A binder for this site on a Methylocystaceae aldolase had to cover a largely helical surface on which aromatic rings and methionines lie among charged and polar groups. The chemical problem was to bury the nonpolar patches without leaving their polar neighbours short of partners. All structures and binding outcomes described here were computed, and none was measured in an assay.

Target sequence, possibly a single domain: MFETRERAEEAKYVHQRDVAFHVRALRDRMFGRWAARLMGMRNEAVEHYARYLAVSDIDGDDGQLIMVVRENLADFGVVGHRASEGRLRRKLERFHDIARTHLGATP

Starting nanobody: QVQLAESGGGLVQPGGSLRLSCSASGGDYNPKYTGWYRQAPGKQRELVASIFSGFPEFTNYADSVKGRFTISRDNVEKRVYLEMNNLKPEDTAVYYCNAVGRVTEYWGQGTQVTVSS

Backbone model:
């Protein structure tokens, strides 16, 4: 009895974490594509940057993710208000909402 | 104006190795994204390997070459290499290097790699 309930709780926890991981991965790919195009990348380079960004987001720290993208943008000459932390955070939040909707995730 | 040049192509037997090199001439050139593409006759050009020299550095490989090919960058000489080991007939193609700069994308003219008995 107690083991069955505990296993059910563990299964729910694992499922919820798996959904959140996939939402974050999809969000990061969309954010990476947008940033790559801003850097002047085209075609397959856009997808490879997007994969790079999603794979590199190990800790789930959005502040660190934004800092990495700002540094990459600066390397490509994209600076100032076009690459401000506020703009990047708003874009990331928008892509997060889109990814949640696409994957059917609930709050 | 920046121009890319590939070298190191040629004819090799199955199981052999080649090292391709991509260098640039003209203008200021220090791209953060560089890739190797290949195109076999009658097929679409495909990405083989890419390297992003931002922080952190990141490499990516097509599944068909993973474990056999290695991309690397010499930041001092501003060259990008593709080490190709355990070559197969399916690797026969024209290989192109590609780089993304601040305002534009650059392509080389290509180098032929032929893997045949």

Numbering is sequential along each chain rather than by an antibody scheme. In the starting model, binder F52 in CDR2 lay against target M41, Y49, Y52, N72 and F76, while binder F55 and F58 met target Y52. In CDR1, K32 rested on target D75 and F76, and Y33 on target A45 and H48. In CDR3, V100 touched target M41 and R102 touched target F76. Framework N60 hydrogen-bonded to target H48 and R51.

Swapping G to N at position 54 in CDR2 was computed to be negative for binding relative to the starting design. The glycine had grazed target N72 and D75, and the variant had no reliable pose. The loop may have needed glycine's backbone freedom or small size.

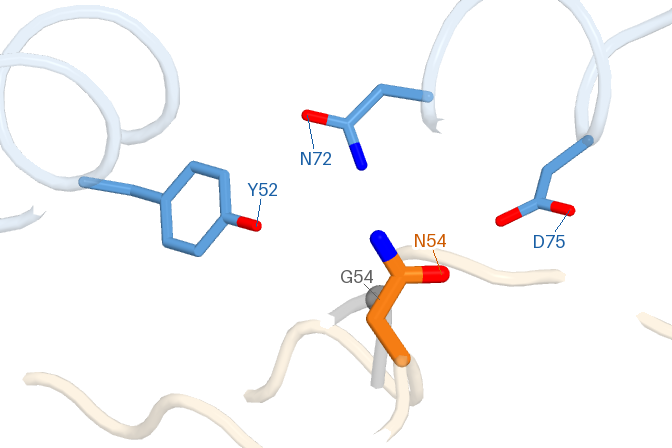
G to N at position 54 near target Y52, N72 and D75, with the old side chain gray, the new one orange and target residues blue. Only one of the repeated predictions is pictured each time, with dashes for its possible hydrogen bonds; the description keeps to bonds found in a majority of the models.

The prediction for F to Y at position 58, V to I at position 100 and R to F at position 102 was, in a word, worse. The original residues had contacted target Y52, M41 and F76, respectively. Each swap altered an existing contact, and no dependable pose remained to show which mattered.

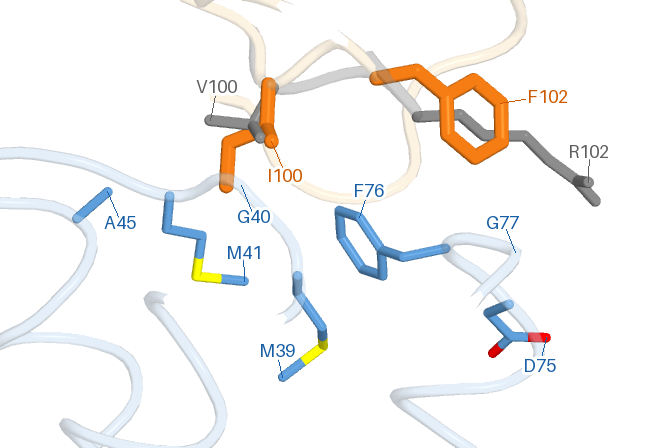
R to F at position 102 and V to I at position 100, laid onto the earlier pose near target M41 and F76.

Combining Y to V at position 33, F to W at position 58 and G to L at position 101 gave a predicted weaker binder. Its placement was uncertain. It had lost the ring against target A45 and H48, enlarged the ring against target Y52 and added bulk near target M39 and F76, any of which could have spoiled the fit.

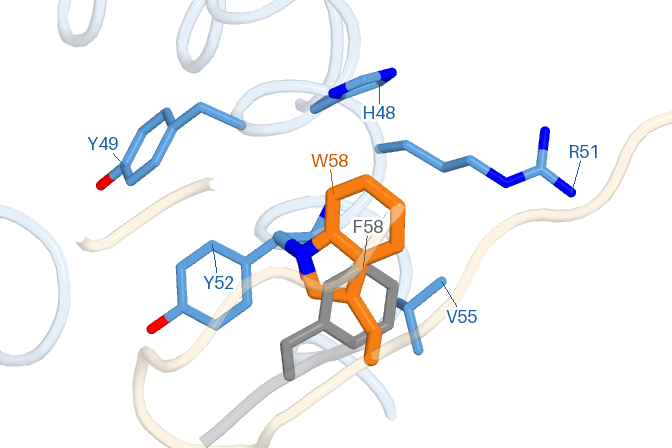
F to W at position 58 near target H48, R51, Y52 and V55.

Against the best design so far, Y to S at position 33, G to A at position 101 and R to G at position 102 were modelled as worse. No credible pose emerged. Removing the side chains that covered target A45, H48 and F76 plausibly left too little contact surface.

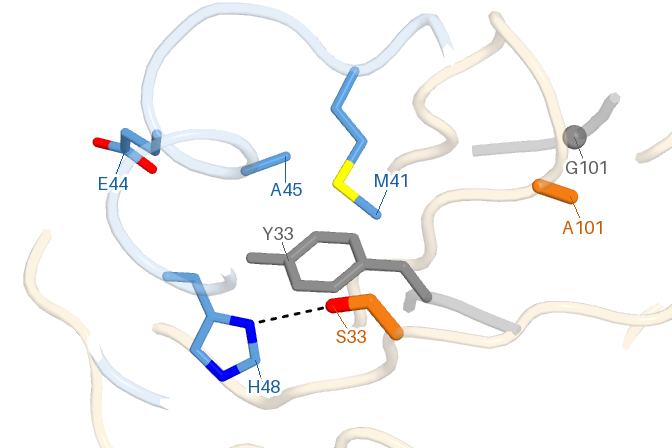
Y to S at position 33 and G to A at position 101, with target M41, E44, A45 and H48.

With P to I at position 56 in CDR2, predicted affinity rose sharply. Proline had only brushed target Y52, whereas isoleucine packed against it. The branched hydrocarbon probably covered the ring better, and removing proline may also have relaxed the loop. This variant became the best design so far.

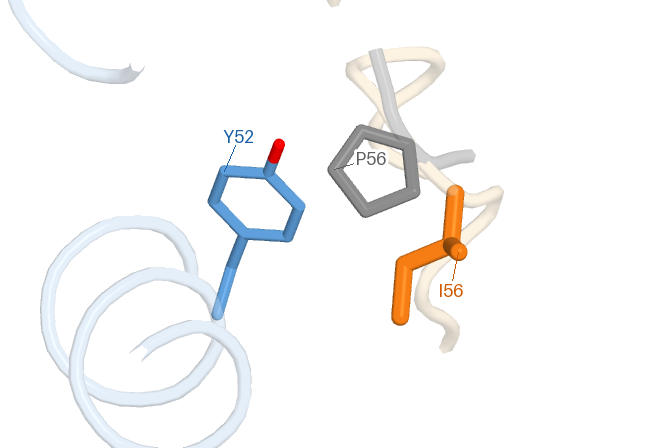
P to I at position 56 beside target Y52.

The swap of N to S at position 30 in CDR1 was computed to be about flat for binding. Neither small polar residue made a lasting target contact, and the swap was not kept.

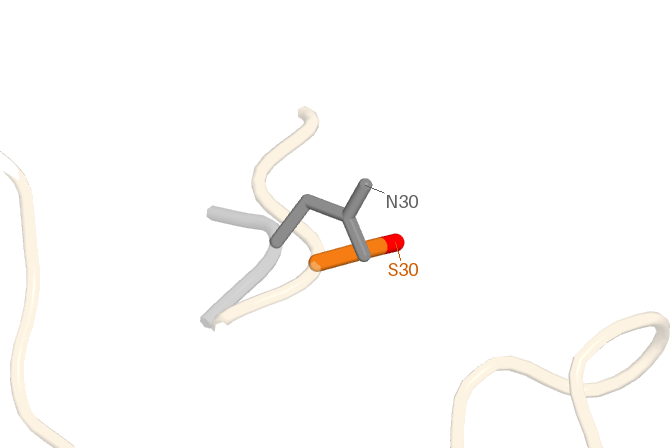
N to S at position 30, with no target residue close enough to draw.

For S to R at position 53, F to R at position 55 and V to T at position 103, the predicted verdict was better. Binder R55 retained the backbone hydrogen bond to target Y52, lay along target V68 and formed a salt bridge with target E71. Arginine's hydrocarbon stem and charged tip suit such adjoining nonpolar and acidic residues. Positions 53 and 103 made no persistent contact, so R55 was the likeliest contributor, although it was not tested alone. All three swaps were carried forward.

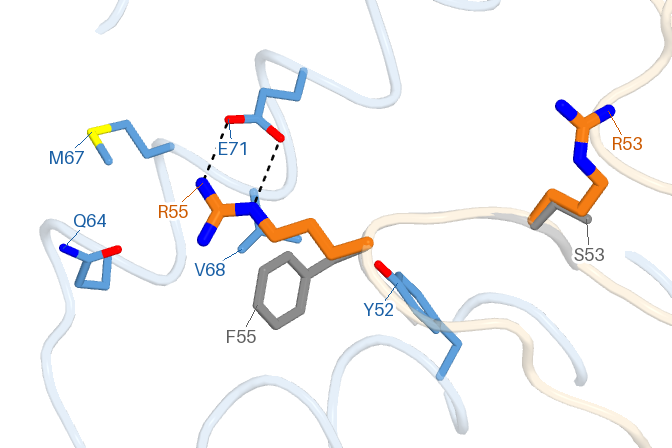
F to R at position 55 and S to R at position 53, with target Y52, V68 and E71.

A variant with S to Q at position 50, R to E at position 55 and V to L at position 100 was expected to bind much more weakly. In the best design so far, binder S50 hydrogen-bonded to target H48 and binder V100 rested on target F76. The variant could not be placed reliably. Repulsion between binder E55 and target E71 was one plausible cause, and crowding by the longer glutamine another.

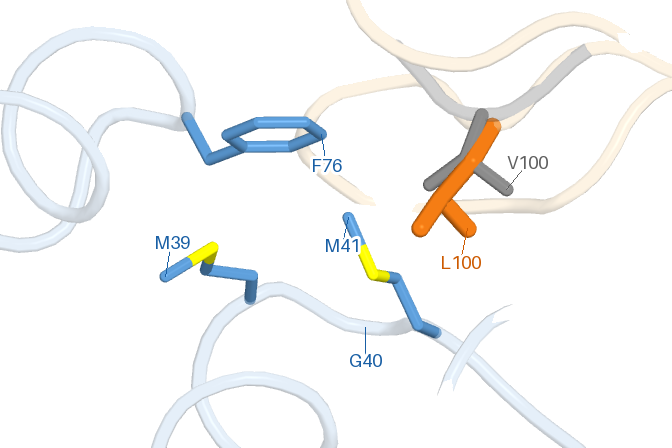
V to L at position 100, laid onto the earlier pose near target M39, M41 and F76.

S to A at position 50, R to F at position 55 and F to V at position 58 were modelled as far worse than the best design so far. The pose became uncertain. The swaps removed the hydroxyl that bonded to target H48, the charge paired with target E71 and a ring that by then spanned target H48, R51, Y52 and V55. Their costs could not be separated.

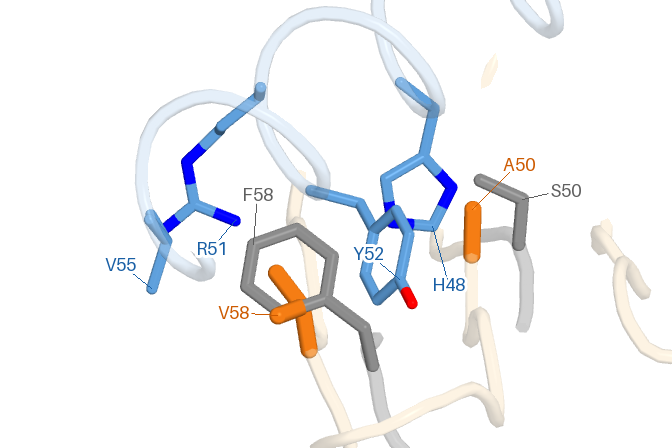
F to V at position 58 and S to A at position 50, with target H48, R51, Y52 and V55.

When Y to E at position 29, V to I at position 100 and G to Y at position 101 were introduced, predicted affinity rose. Binder I100 reached target M41 as well as F76, suggesting that its extra carbon helped fill this nonpolar patch. Binder E29 and Y101 made no stable contacts. Elsewhere in CDR3, T103 settled onto target M39 and R102 drew away from target F76. No single swap could be credited, and all three were retained.

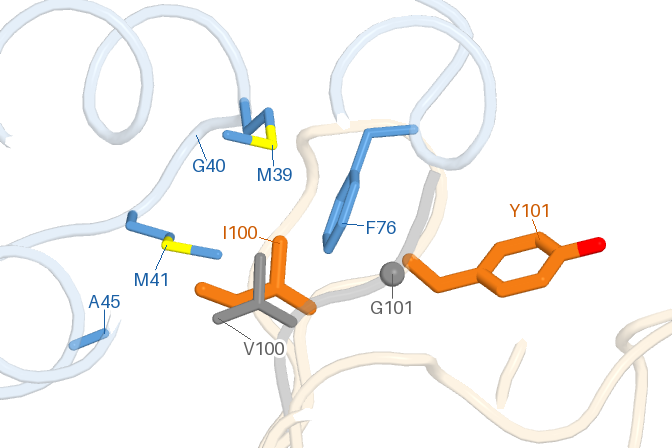
V to I at position 100 and G to Y at position 101, with target M39, M41 and F76.

Together, N to S at position 30, P to I at position 31 and T to V at position 34 were computed to be roughly neutral for binding. These CDR1 positions had no sustained target contact before or after, so the added hydrocarbon apparently had nothing on the target to cover. The swaps were not adopted.

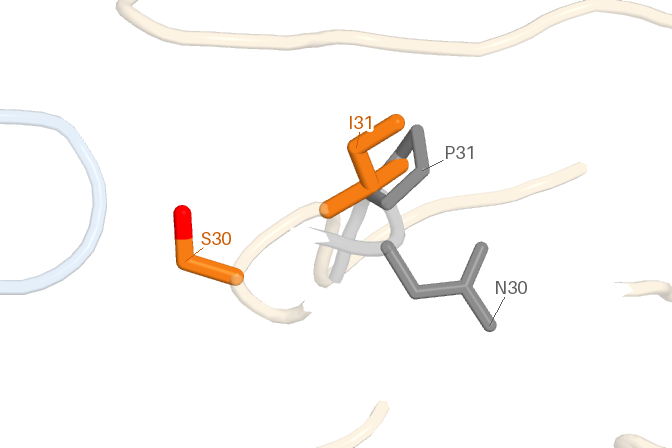
N to S at position 30 and P to I at position 31, with the old binder laid onto the new pose and no target residue close enough to draw.

The prediction for F to W at position 52 was far worse. Tryptophan touched the same target residues as phenylalanine (M41, H48, Y49, Y52, N72 and F76), and binder Y37 gained contact with target E44. The contacts did not explain the loss, though the larger ring may have fitted with strain.

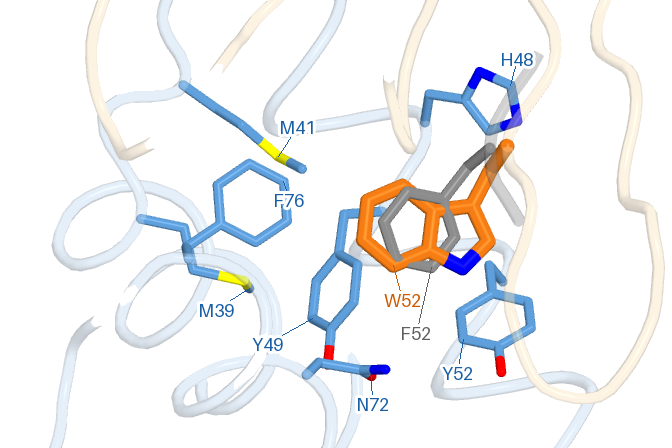
F to W at position 52 among target M41, H48, Y49, Y52, N72 and F76.

F to L at position 52, I to V at position 100 and R to L at position 102 gave a predicted much poorer binder. No trustworthy pose was found. Binder R102 had only skimmed target F76 and G77, so shrinking both side chains that packed against target M41 and F76 seemed the likelier cause.

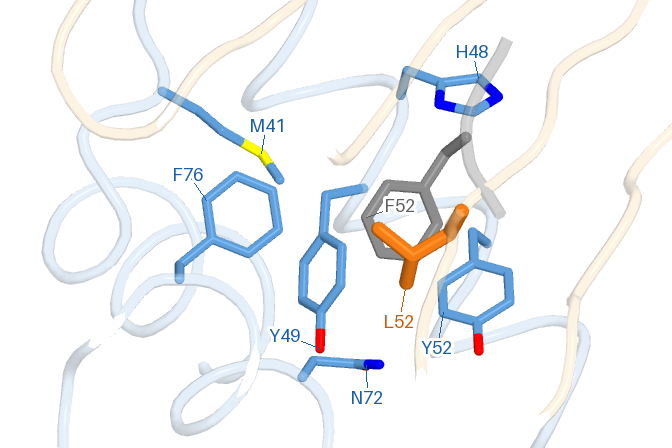
F to L at position 52 near target M41, Y49, Y52 and F76.

Relative to the best design so far, F to L at position 52, R to Y at position 55 and I to V at position 100 were modelled as far worse. The pose was again unresolved. The variant combined the same reduction in nonpolar bulk with loss of the charge facing target E71.

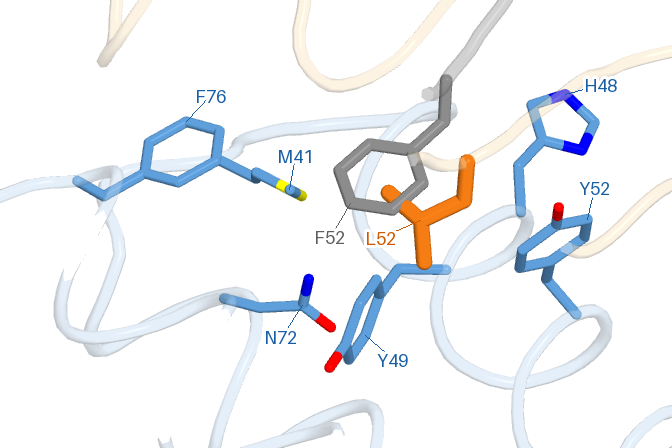
F to L at position 52, with target M41, H48, Y49, Y52, N72 and F76.

With Y to D at position 33, R to H at position 55 and T to I at position 59, predicted affinity fell steeply. The variant had no settled placement. Binder T59 had made only glancing contact with target H48. More plausibly, aspartate could not replace the ring on target A45 and H48, or the shorter, mostly neutral histidine could not pair with target E71.

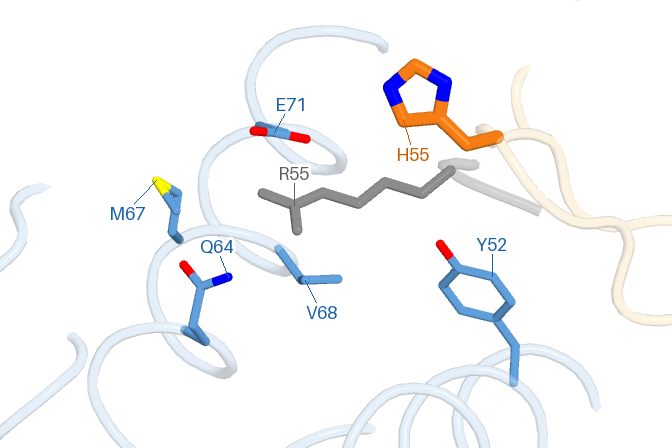
R to H at position 55, laid onto the earlier pose near target Y52, V68 and E71.

I to Y at position 51, I to L at position 56 and T to I at position 103 were computed to be strongly negative for binding. Position 51 still grazed target H48 and position 103 still lay on target M39, but binder L56 kept only marginal contact with target Y52. Isoleucine's branching may have suited that ring better, although tyrosine at 51 could also have disturbed the loop.

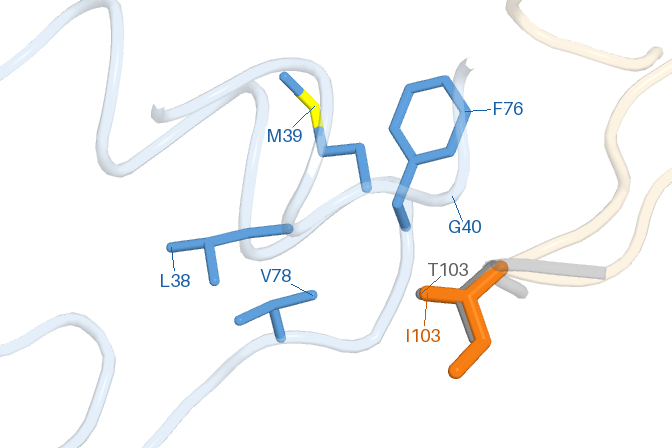
T to I at position 103 near target L38, M39, F76 and V78.

For F to L at position 52, I to L at position 56 and T to V at position 59, the predicted verdict was much worse. Binder L52 held target Y49, Y52 and F76 but lost M41, H48 and N72. Binder L56 no longer held target Y52, and binder F58 left target V55, while position 59 still brushed target H48. A new backbone hydrogen bond from binder L47 to target E44 apparently did not offset the thinner packing.

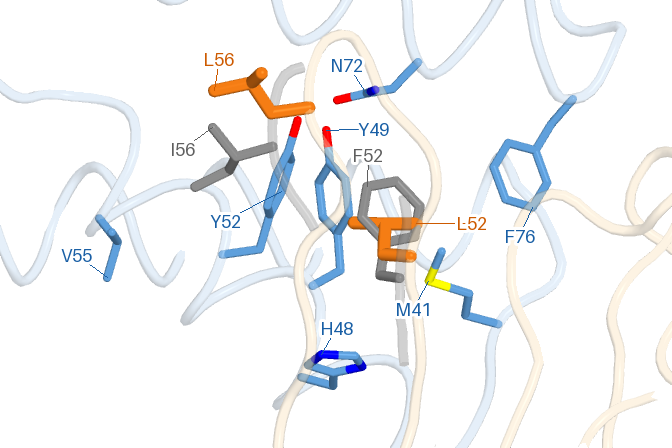
F to L at position 52 and I to L at position 56, with target M41, H48, Y49, Y52 and F76.

F to V at position 52 alone was expected to give a far weaker binder. No convincing pose survived. Valine was probably too short to span the target's aromatic cluster, which, with the tryptophan result, suggested a space closely matched to phenylalanine.

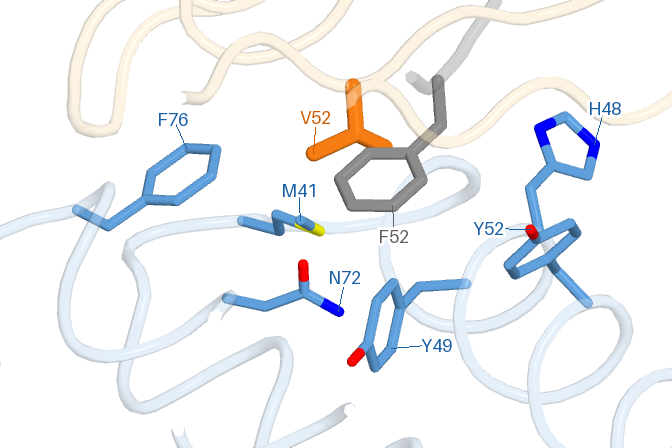
F to V at position 52 among target M41, Y49, Y52 and F76.

Y to F at position 33 was modelled as far worse than the best design so far. The ring stayed on target A45 and H48 and also reached target M41. The hydroxyl evidently mattered to the prediction, but it had shown no hydrogen bond to the target, and the contacts left the loss unexplained.

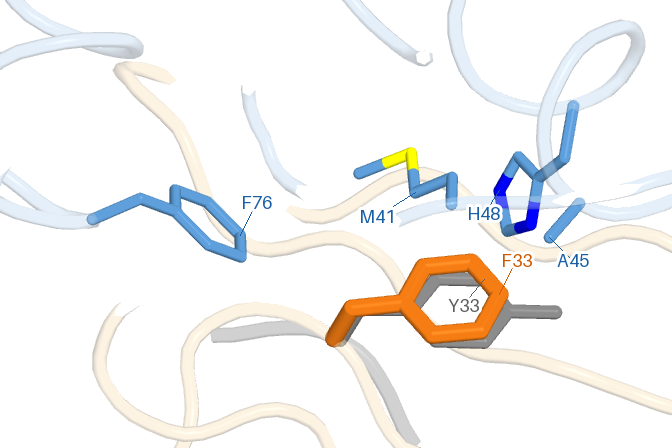
Y to F at position 33 near target M41, A45, H48 and F76.

The best design overall carried E29, R53, R55, I56, I100, Y101 and T103 in place of the starting residues. It was predicted to bind far better than the starting nanobody, with a confidently modelled interface.

Final sequence: QVQLAESGGGLVQPGGSLRLSCSASGGDENPKYTGWYRQAPGKQRELVASIFRGRIEFTNYADSVKGRFTISRDNVEKRVYLEMNNLKPEDTAVYYCNAIYRTTEYWGQGTQVTVSS

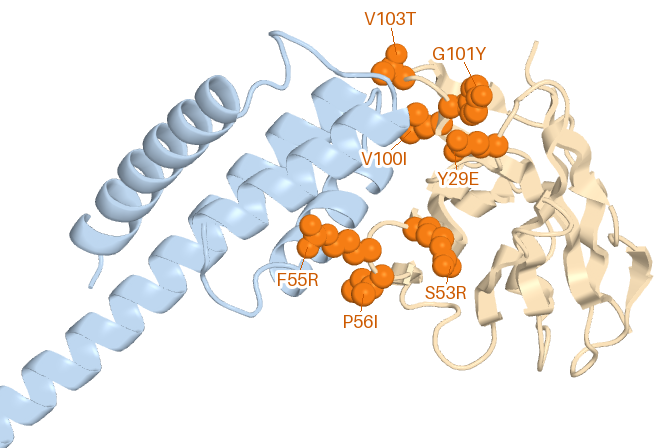
The final complex, with the target pale blue, the binder pale orange and side chains that differ from the start as orange spheres.

The predictions favored a binder centred on CDR2, with phenylalanine at 52 among the target's aromatic residues, isoleucine at 56 against target Y52 and tyrosine at 33 on target A45 and H48. Single swaps supported each of these. Evidence from combined swaps also favored arginine at 55 across target V68 and E71, phenylalanine at 58 along the helix bearing target Y52, and isoleucine at 100 on target M41 and F76. Binder S50 and N60 supplied hydrogen bonds to target H48 and R51, respectively, while binder K32 covered target D75 and F76. Binder positions 30, 31 and 34 offered no predicted gain. The models disfavored enlarging or shrinking the residue at 52, removing the hydroxyl at 33 and replacing glycine with asparagine at 54, and, less directly, leucine at 56 or loss of the positive charge at 55.